User: A tryptophan sits on one strand of this target, a DUF7848 domain-containing protein from Streptomyces. How does an 85-residue minibinder engage it?

Target sequence: MVVKAIYRFVDWVLQLDTSGSPPIFEMKCMKCDAVSGAFEDPAPAQNWALKHAGREGHTLFQAVNLSYFRATAVGKTR

Starting binder: GVRATVSALYEDGTPVPARARAYERDGILEIAIEIRLSDDGTLDLFLRFPANAAPSDAVEARARSTPPIDDDDLDLIIGLEVEID

The predicted pose of the binder on its target:
Amino acid sequence: MVVKAIYRFVDWVLQLDTSGSPPIFEMKCMKCDAVSGAFEDPAPAQNWALKHAGREGHTLFQAVNLSYFRATAVGKTR
Amino acid sequence: GVRATVSALYEDGTPVPARARAYERDGILEIAIEIRLSDDGTLDLFLRFPANAAPSDAVEARARSTPPIDDDDLDLIIGLEVEID
Repeated sequence: MVVKAIYRFVDWVLQLDTSGSPPIFEMKCMKCDAVSGAFEDPAPAQNWALKHAGREGHTLFQAVNLSYFRATAVGKTR
Repeated sequence: GVRATVSALYEDGTPVPARARAYERDGILEIAIEIRLSDDGTLDLFLRFPANAAPSDAVEARARSTPPIDDDDLDLIIGLEVEID
């Protein structure tokens, strides 16, 4: 019997996956082409932006975060 | 504003169609990710975490799917990029 009309809700676990890359944080100035560079913590990128603003007078920044997750179906083998 | 871009892959690197919507409220990011699994399945993931912090293993997530899972090892690697200005 093909089970085409039955939709089962399968629980999934979503976990942060740092095996290839940890979360990466960067600030980009919206007034010029300057970027903070990539950091594994938001604080250094934010500090860069504050220094950039004091030096250049540019006050608008975009915060960028890149993260990876692994989604695994629970009970898929049972 | 806030924008989210998502990519999803099976473990062998095969791409899976995915899209994301993002919303920020009171310093919390809420991100809905829709992934179209092969055949009849759709996986909906919901993430909530502080906008000013790194995601952690304790990221609140809920997922439902309706596919018949044929075999083992249906793990997905999801890359999530969030831009806040």

Advisor: Binder Leu43, Ala63, Ser65 and Leu74 gather around that residue, target Trp12. The binder's sixth strand also pairs with the target's backbone from Ala63 to Ala71. All structures and binding changes here are computed, not measured. Each mutant is built on the running best and compared with it. Substitutions are always in the binder, and the residues they contact are the target's.

User: What does Ala61→Tyr do?

Advisor: Ala61, on the binder's fifth strand, has no steady target contact. With tyrosine the modelled interaction gets stronger, and this mutant becomes the running best. The ring rests against target Leu14, probably covering a hydrophobic surface that alanine is too short to reach.

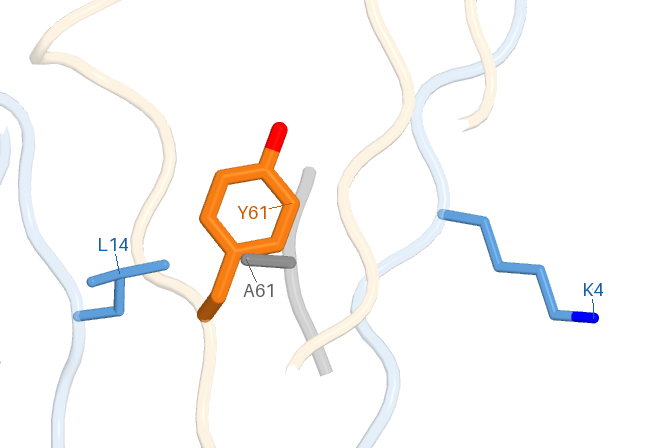
Ala61→Tyr near target Lys4 and Leu14, with the old side chain gray, the new one orange and target residues blue. In every panel, a dashed line is a polar contact in that particular model; some don't hold up in repeat predictions, and the text doesn't count them.

User: And Pro55→Val + Asp73→Gly + Leu80→Lys + Glu81→Gln?

Advisor: In the loops, Pro55 lies against target Ser67 and Phe69, and Asp73 grazes Ala73. On the sixth strand, Leu80 pairs with Ser67 and touches Phe69, while Glu81 meets Val64. The predicted loss is large, with no reliable pose. A charged lysine beside Phe69 may be costly, though any of the substitutions could contribute.

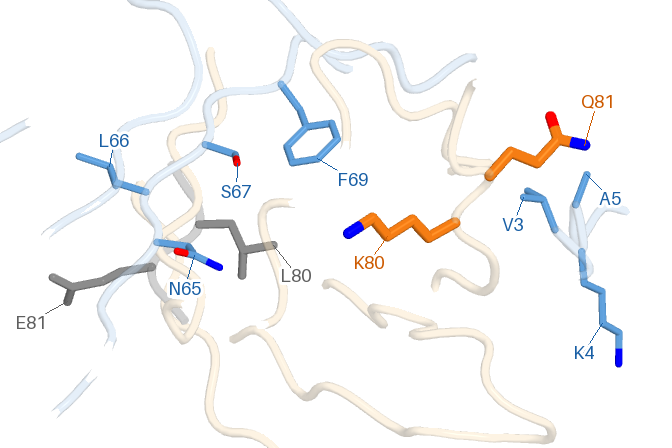
Leu80→Lys and Glu81→Gln overlaid on the earlier pose, near target Leu66, Ser67 and Phe69.

User: How about Phe49→Pro + Ala54→Asp + Glu60→Pro + Asp75→Val?

Advisor: Binder Phe49 and Glu60 make no lasting contact, Ala54 touches target Phe25, and Asp75 forms a salt bridge with Arg70 and a hydrogen bond to Thr72. This mutant ranks far lower and cannot be placed confidently. Valine cannot supply those polar bonds, and proline may disrupt the fourth strand at position 49.

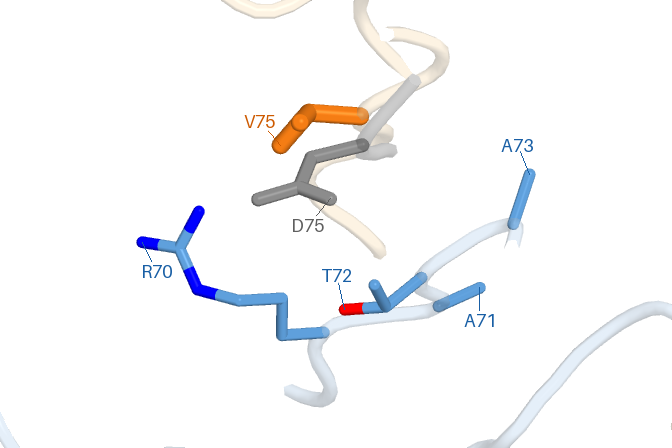
Asp75→Val overlaid on the earlier pose, near target Arg70 and Thr72.

User: What about Ile78→Leu + Leu80→Phe + Ile84→Leu?

Advisor: These sixth-strand residues make backbone bonds to target Phe69, Ser67 and Ala63 respectively, and Leu80 also leans on Phe69. The modelled interaction gets much weaker, and the pose is uncertain. All the side chains stay hydrophobic, so shape or strand preference may matter, but their effects cannot be separated.

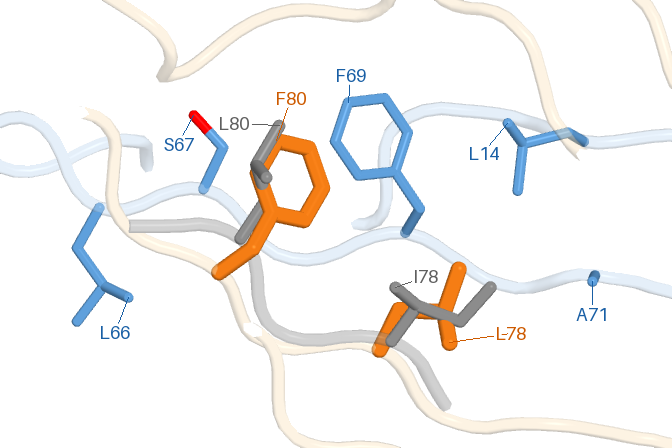
Ile78→Leu and Leu80→Phe overlaid on the earlier pose, near target Leu14, Ser67 and Phe69.

User: What happens with Leu76→Lys?

Advisor: Leu76, early in the sixth strand, sits against target Trp12 and pairs with the backbone of Ala71. This substitution alone brings a large predicted loss, leaving no dependable pose. The likely cause is a charge placed where a hydrophobic side chain shields the tryptophan.

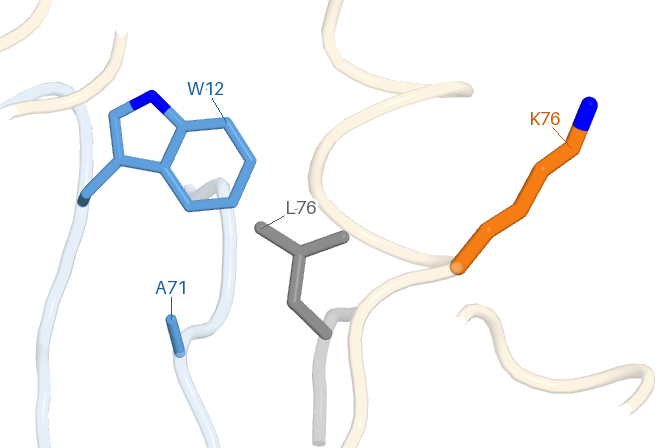
Leu76→Lys overlaid on the earlier pose, near target Trp12 and Ala71.

User: And Asn52→Ile?

Advisor: This loop asparagine only brushes target Pro42. The ranking is essentially unchanged, so the running best stays. Isoleucine grazes Pro42 and Gln46, probably too lightly to matter, and binder Leu76 loses its contact with Trp12 without an evident cost.

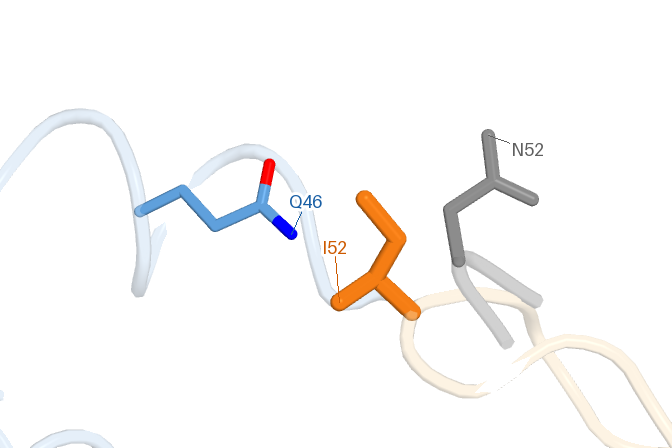
Asn52→Ile near target Gln46.

User: What does Arg64→Glu do?

Advisor: Arg64, in the loop after the fifth strand, has only slight contact with target Trp12. The mutant ranks lower. Glutamate gains a salt bridge with Arg8, but binder Pro55 comes away from Ser67 and Phe69. That lost packing, or repulsion from nearby target Asp11, may outweigh the new bridge.

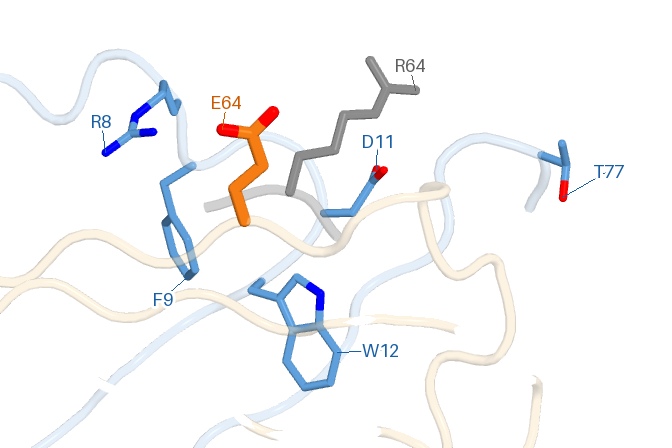
Arg64→Glu near target Arg8, Asp11 and Trp12.

User: How does Ala54→Gln + Ala63→Leu + Pro68→Asp + Ile69→Met fare?

Advisor: Binder Ala54 touches target Phe25, Ala63 skims Trp12, Ile69 rests on Trp12, and Pro68 has no steady partner. A large predicted loss follows. Gln54 adds a hydrogen bond to the backbone of Glu40 and Leu63 reaches Trp12, but Met69 loses contact. The pose shifts, breaking the backbone bond from binder Leu74 to target Ala73, so the added bulk may be displacing the binder.

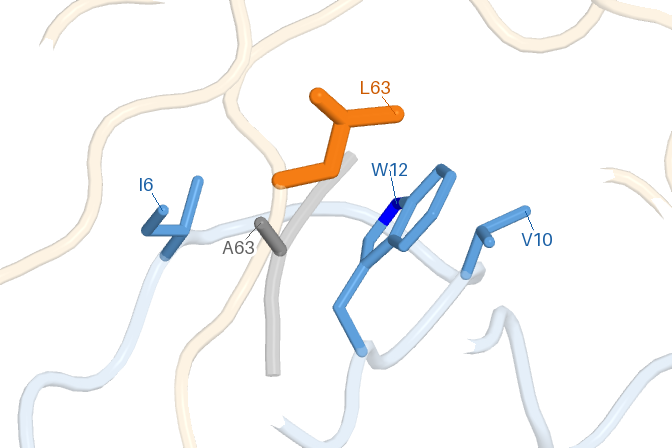
Ala63→Leu near target Ile6, Val10 and Trp12.

User: And Ala51→Leu?

Advisor: This loop alanine has no regular contact with the target. The modelled interaction gets much weaker. Leucine makes none either, and the only addition is binder Glu60 touching target Tyr7. The contacts do not explain this result.

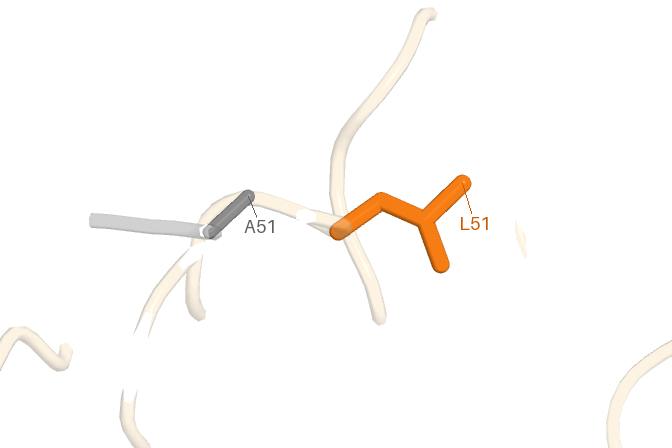
Ala51→Leu, with no target residue close enough to draw.

User: What about Leu45→Tyr + Leu74→Pro + Val82→Ile?

Advisor: Leu45, on the fourth strand, touches target Leu14. Leu74 lies on Trp12 and bonds to the backbone of Ala73, while Val82 pairs with Asn65. This mutant ranks higher and becomes the running best. Tyr45 contacts both Trp12 and Leu14 and hydrogen-bonds to the Trp12 backbone. Ile82 keeps the pairing, whereas Pro74 loses its backbone bond and most of its contact. Tyrosine is a plausible source of the gain, though it is not isolated.

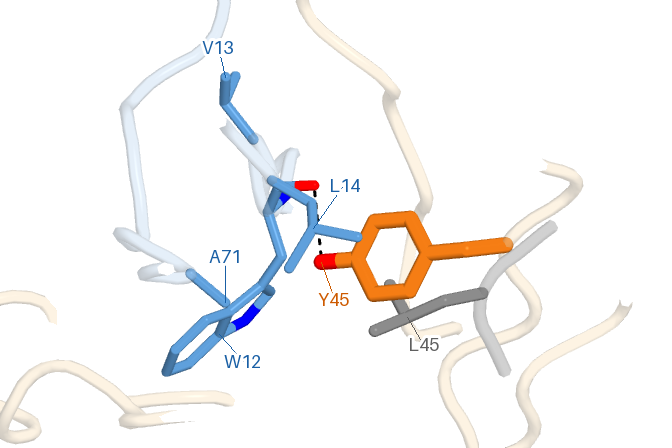
Leu45→Tyr near target Trp12, Val13 and Leu14.

User: What happens with Arg62→Ala?

Advisor: Arg62, on the fifth strand, forms a salt bridge with target Asp11 and lies along Val13. The predicted loss is large, and no trustworthy pose emerges. Alanine offers neither the charge nor the long aliphatic stem, and both probably help secure this strand.

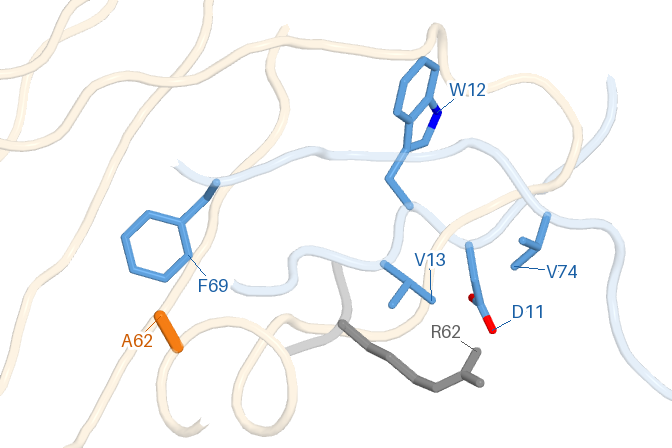
Arg62→Ala overlaid on the earlier pose, near target Asp11 and Val13.

User: And Asp72→Glu + Pro74→Leu + Glu81→Arg + Ile84→Ser?

Advisor: Binder Asp72 has no steady partner, Pro74 grazes target Trp12, Glu81 touches Val64, and Ile84 pairs with Ala63. The modelled interaction gets stronger, and all these substitutions carry forward into the running best. Glu72 and Leu74 lightly touch Trp12 and Lys76, Ser84 keeps the backbone bond, and binder Pro55 regains contact with Ser67. Arg81 still touches Val64 but approaches the like-charged Lys28, so the contacts offer no clear explanation.

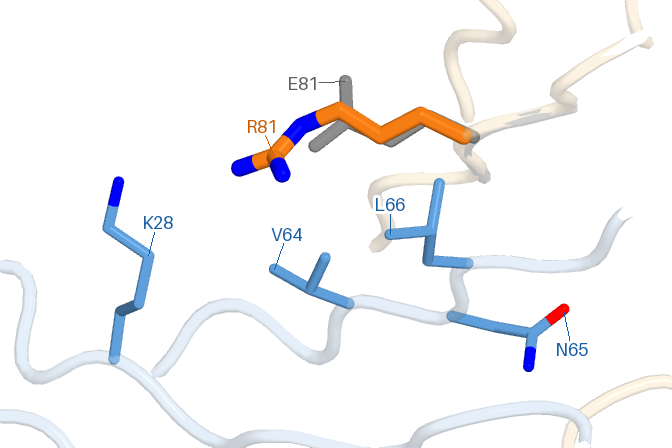
Glu81→Arg near target Lys28 and Val64.

User: How about Tyr45→Leu + Asp70→Ser + Ser84→Ile?

Advisor: Binder Tyr45 holds target Trp12 and Leu14, Asp70 brushes Arg8, and Ser84 pairs with Ala63. The mutant ranks lower. Ile84 keeps the pairing, Ser70 loses contact, and Leu45 retains only Leu14. Binder Ala63 and Ser65 move onto Trp12, while Ala54 and Pro55 shed contacts. This fits a useful role for tyrosine's ring and hydroxyl, without proving it.

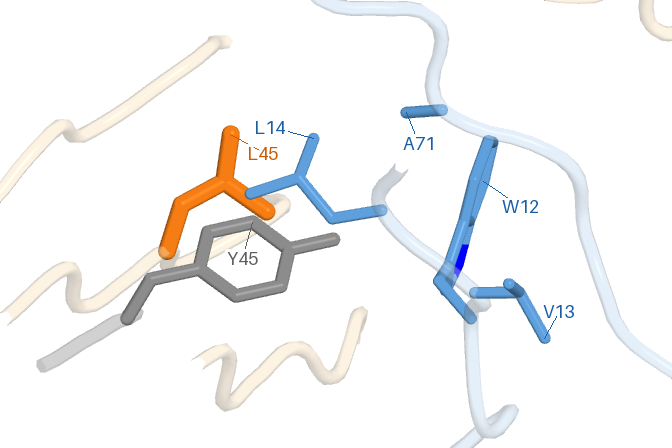
Tyr45→Leu near target Trp12, Val13 and Leu14.

User: What does Pro55→His + Ala63→Met + Ile77→Thr + Asp85→Thr do?

Advisor: Binder Pro55 nestles among target Leu16, Pro23, Ser67 and Phe69. Ala63 pairs with Trp12, Ile77 lies against Arg70, and Asp85 skims Phe61 and Gln62. The result is a large predicted loss. Met63 touches Asp11 and Trp12, and Thr85 meets Gln62, but His55 and Thr77 make only glancing contacts. Binder Tyr45 also loses its hydrogen bond, and Glu11 its salt bridge to Arg70. The bulkier residues may be prying the surfaces apart.

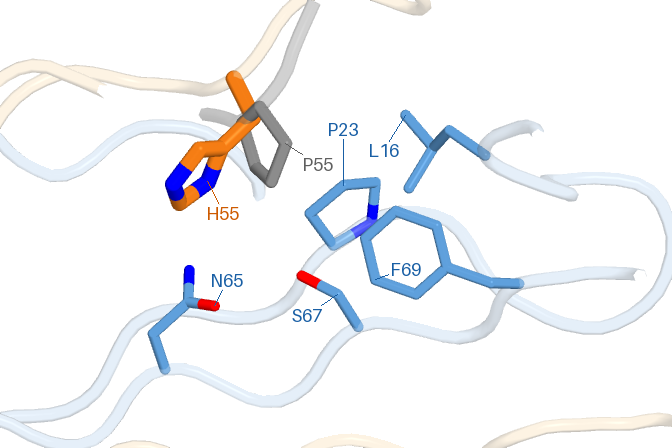
Pro55→His near target Leu16, Pro23, Ser67 and Phe69.

User: And Tyr45→Leu + Asp70→Ser + Glu72→Asp + Asp75→Val?

Advisor: Binder Tyr45 contacts target Trp12 and Leu14, while Asp70 and Glu72 touch the target lightly. Asp75 bridges to Arg70 and Lys76 and hydrogen-bonds to Thr72. This mutant ranks far lower. Leu45 hardly reaches Leu14, and Val75 keeps only packing against Arg70. The drop exceeds that of the earlier mutant with Leu45 and Ser70, which points toward the missing Asp75 bonds, although positions 72 and 84 also differ.

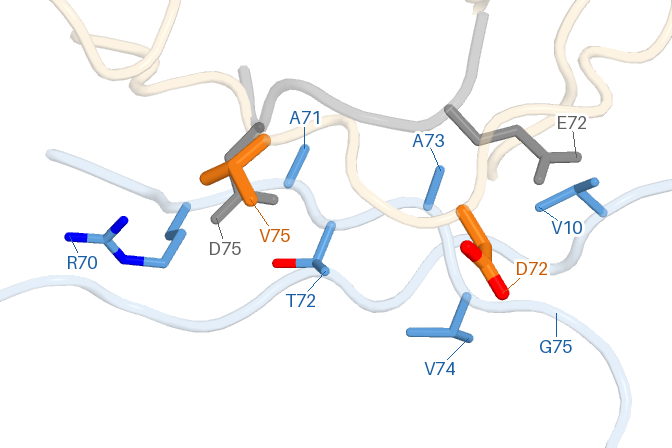
Asp75→Val and Glu72→Asp near target Arg70, Thr72 and Ala73.

User: What about Glu60→Ile + Glu72→Phe + Gly79→Met?

Advisor: Binder Glu60 rests on target Val13, and Glu72 grazes Trp12, Ala73 and Lys76. Gly79, within the sixth strand, just touches Ser67 and Tyr68. The modelled interaction gets much weaker, with no convincing placement. Methionine might crowd the paired strands, or losing the acidic residues might matter.

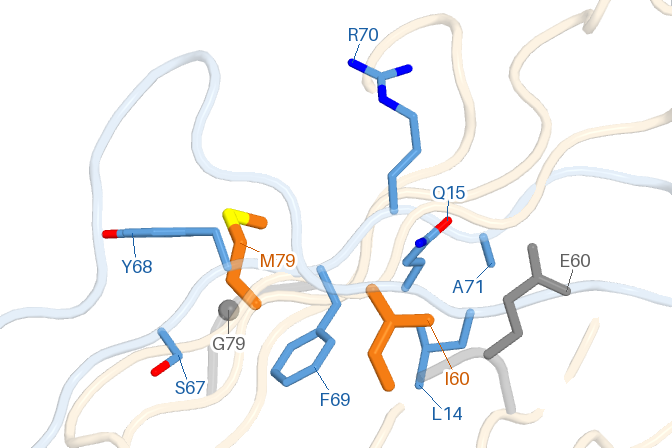
Glu60→Ile and Gly79→Met overlaid on the earlier pose, near target Gln15, Ser67 and Tyr68.

User: How does Tyr45→Arg + Arg64→Gly + Ile77→Pro fare?

Advisor: Binder Tyr45 covers target Trp12 and Leu14, Arg64 now touches Phe9 and bridges to Asp11, and Ile77 meets Arg70. There is a large predicted loss, and the pose is unresolved. Each substitution could contribute: arginine brings charge to a hydrophobic patch, glycine removes a salt bridge, and proline suits strands poorly.

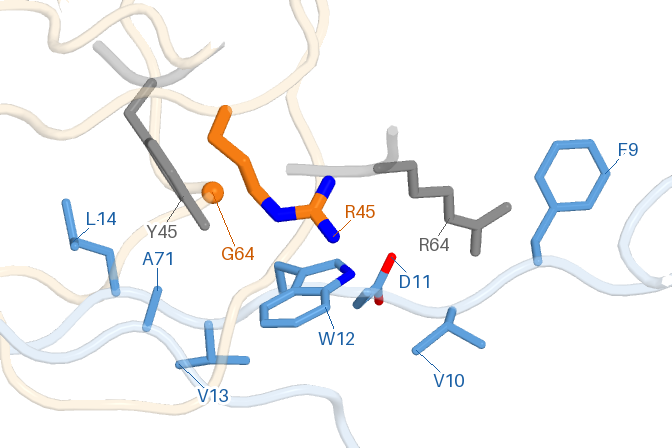
Tyr45→Arg and Arg64→Gly overlaid on the earlier pose, near target Phe9, Asp11, Trp12 and Leu14.

User: And Ile69→Met alone?

Advisor: In the running best, this loop residue only skims target Ala5. The modelled interaction holds about level, and the substitution is not kept. Methionine reaches Trp12, but the tryptophan may already be well enough covered that another contact adds little.

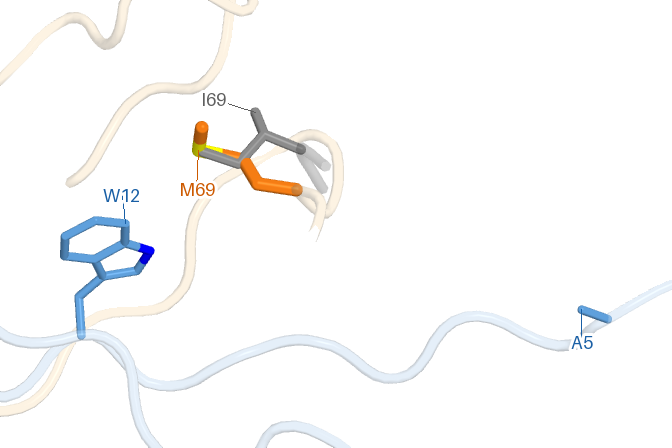
Ile69→Met near target Ala5 and Trp12.

User: What about Tyr61→Ile + Arg62→Gly + Glu72→Asp + Asp85→Glu?

Advisor: Binder Tyr61 lies against target Leu14 and pairs with its backbone, and Arg62 engages Asp11 and Val13. Glu72 and Asp85 make only faint contacts. The mutant ranks far lower and has no credible pose. Removing the Arg62 side chain could suffice, judging by Arg62→Ala, and losing the Tyr61 ring may add to it.

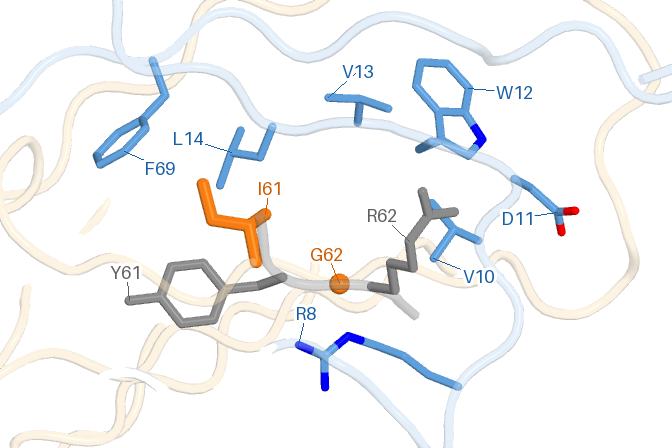
Tyr61→Ile and Arg62→Gly near target Asp11, Val13 and Leu14.

User: Which design ranks highest overall?

Advisor: The one carrying Leu45→Tyr + Ala61→Tyr + Asp72→Glu + Glu81→Arg + Val82→Ile + Ile84→Ser, with position 74 back to leucine. It ranks far higher than the start, and its interface is predicted with confidence.

Final binder: GVRATVSALYEDGTPVPARARAYERDGILEIAIEIRLSDDGTLDYFLRFPANAAPSDAVEYRARSTPPIDDEDLDLIIGLRIESD

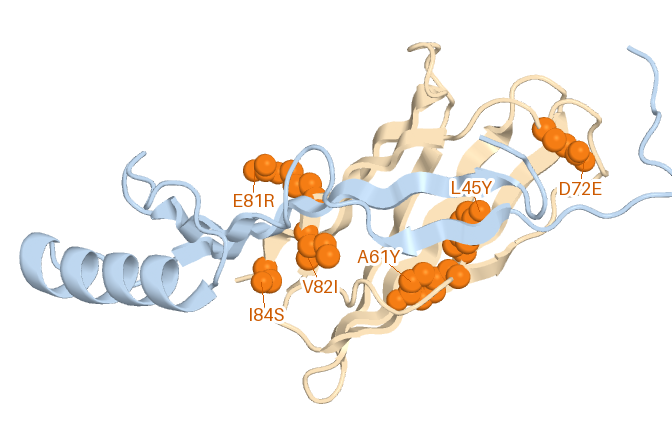
The final complex, with the target pale blue, the binder pale orange and side chains that differ from the start as orange spheres.

User: So what does this target want from a binder?

Advisor: The predictions favor backbone pairing along two target stretches: binder residues 76 to 84 against target Ala63 to Ala71, and binder Tyr61 and Ala63 against target Leu14 and Trp12. Between them, target Trp12, Leu14 and Phe69 take hydrophobic cover from binder Tyr45, Tyr61, Leu76, Ile78 and Leu80, with compact Pro55 alongside. Around that core, the predictions favor complementary charges: binder Arg62 and Arg64 at target Asp11, and binder Asp75 at target Arg70 and Lys76.

Single substitutions give the clearest support for Tyr61, Arg62, Arg64 and Leu76, while Tyr45, Pro55 and Asp75 are supported only by combined changes. The predictions argue against a charge at binder position 76, a shortened side chain at 62, an acid at 64 and, for unclear reasons, leucine at 51. More tentatively, they disfavor prolines within strands and added bulk at 55, 63 or 79.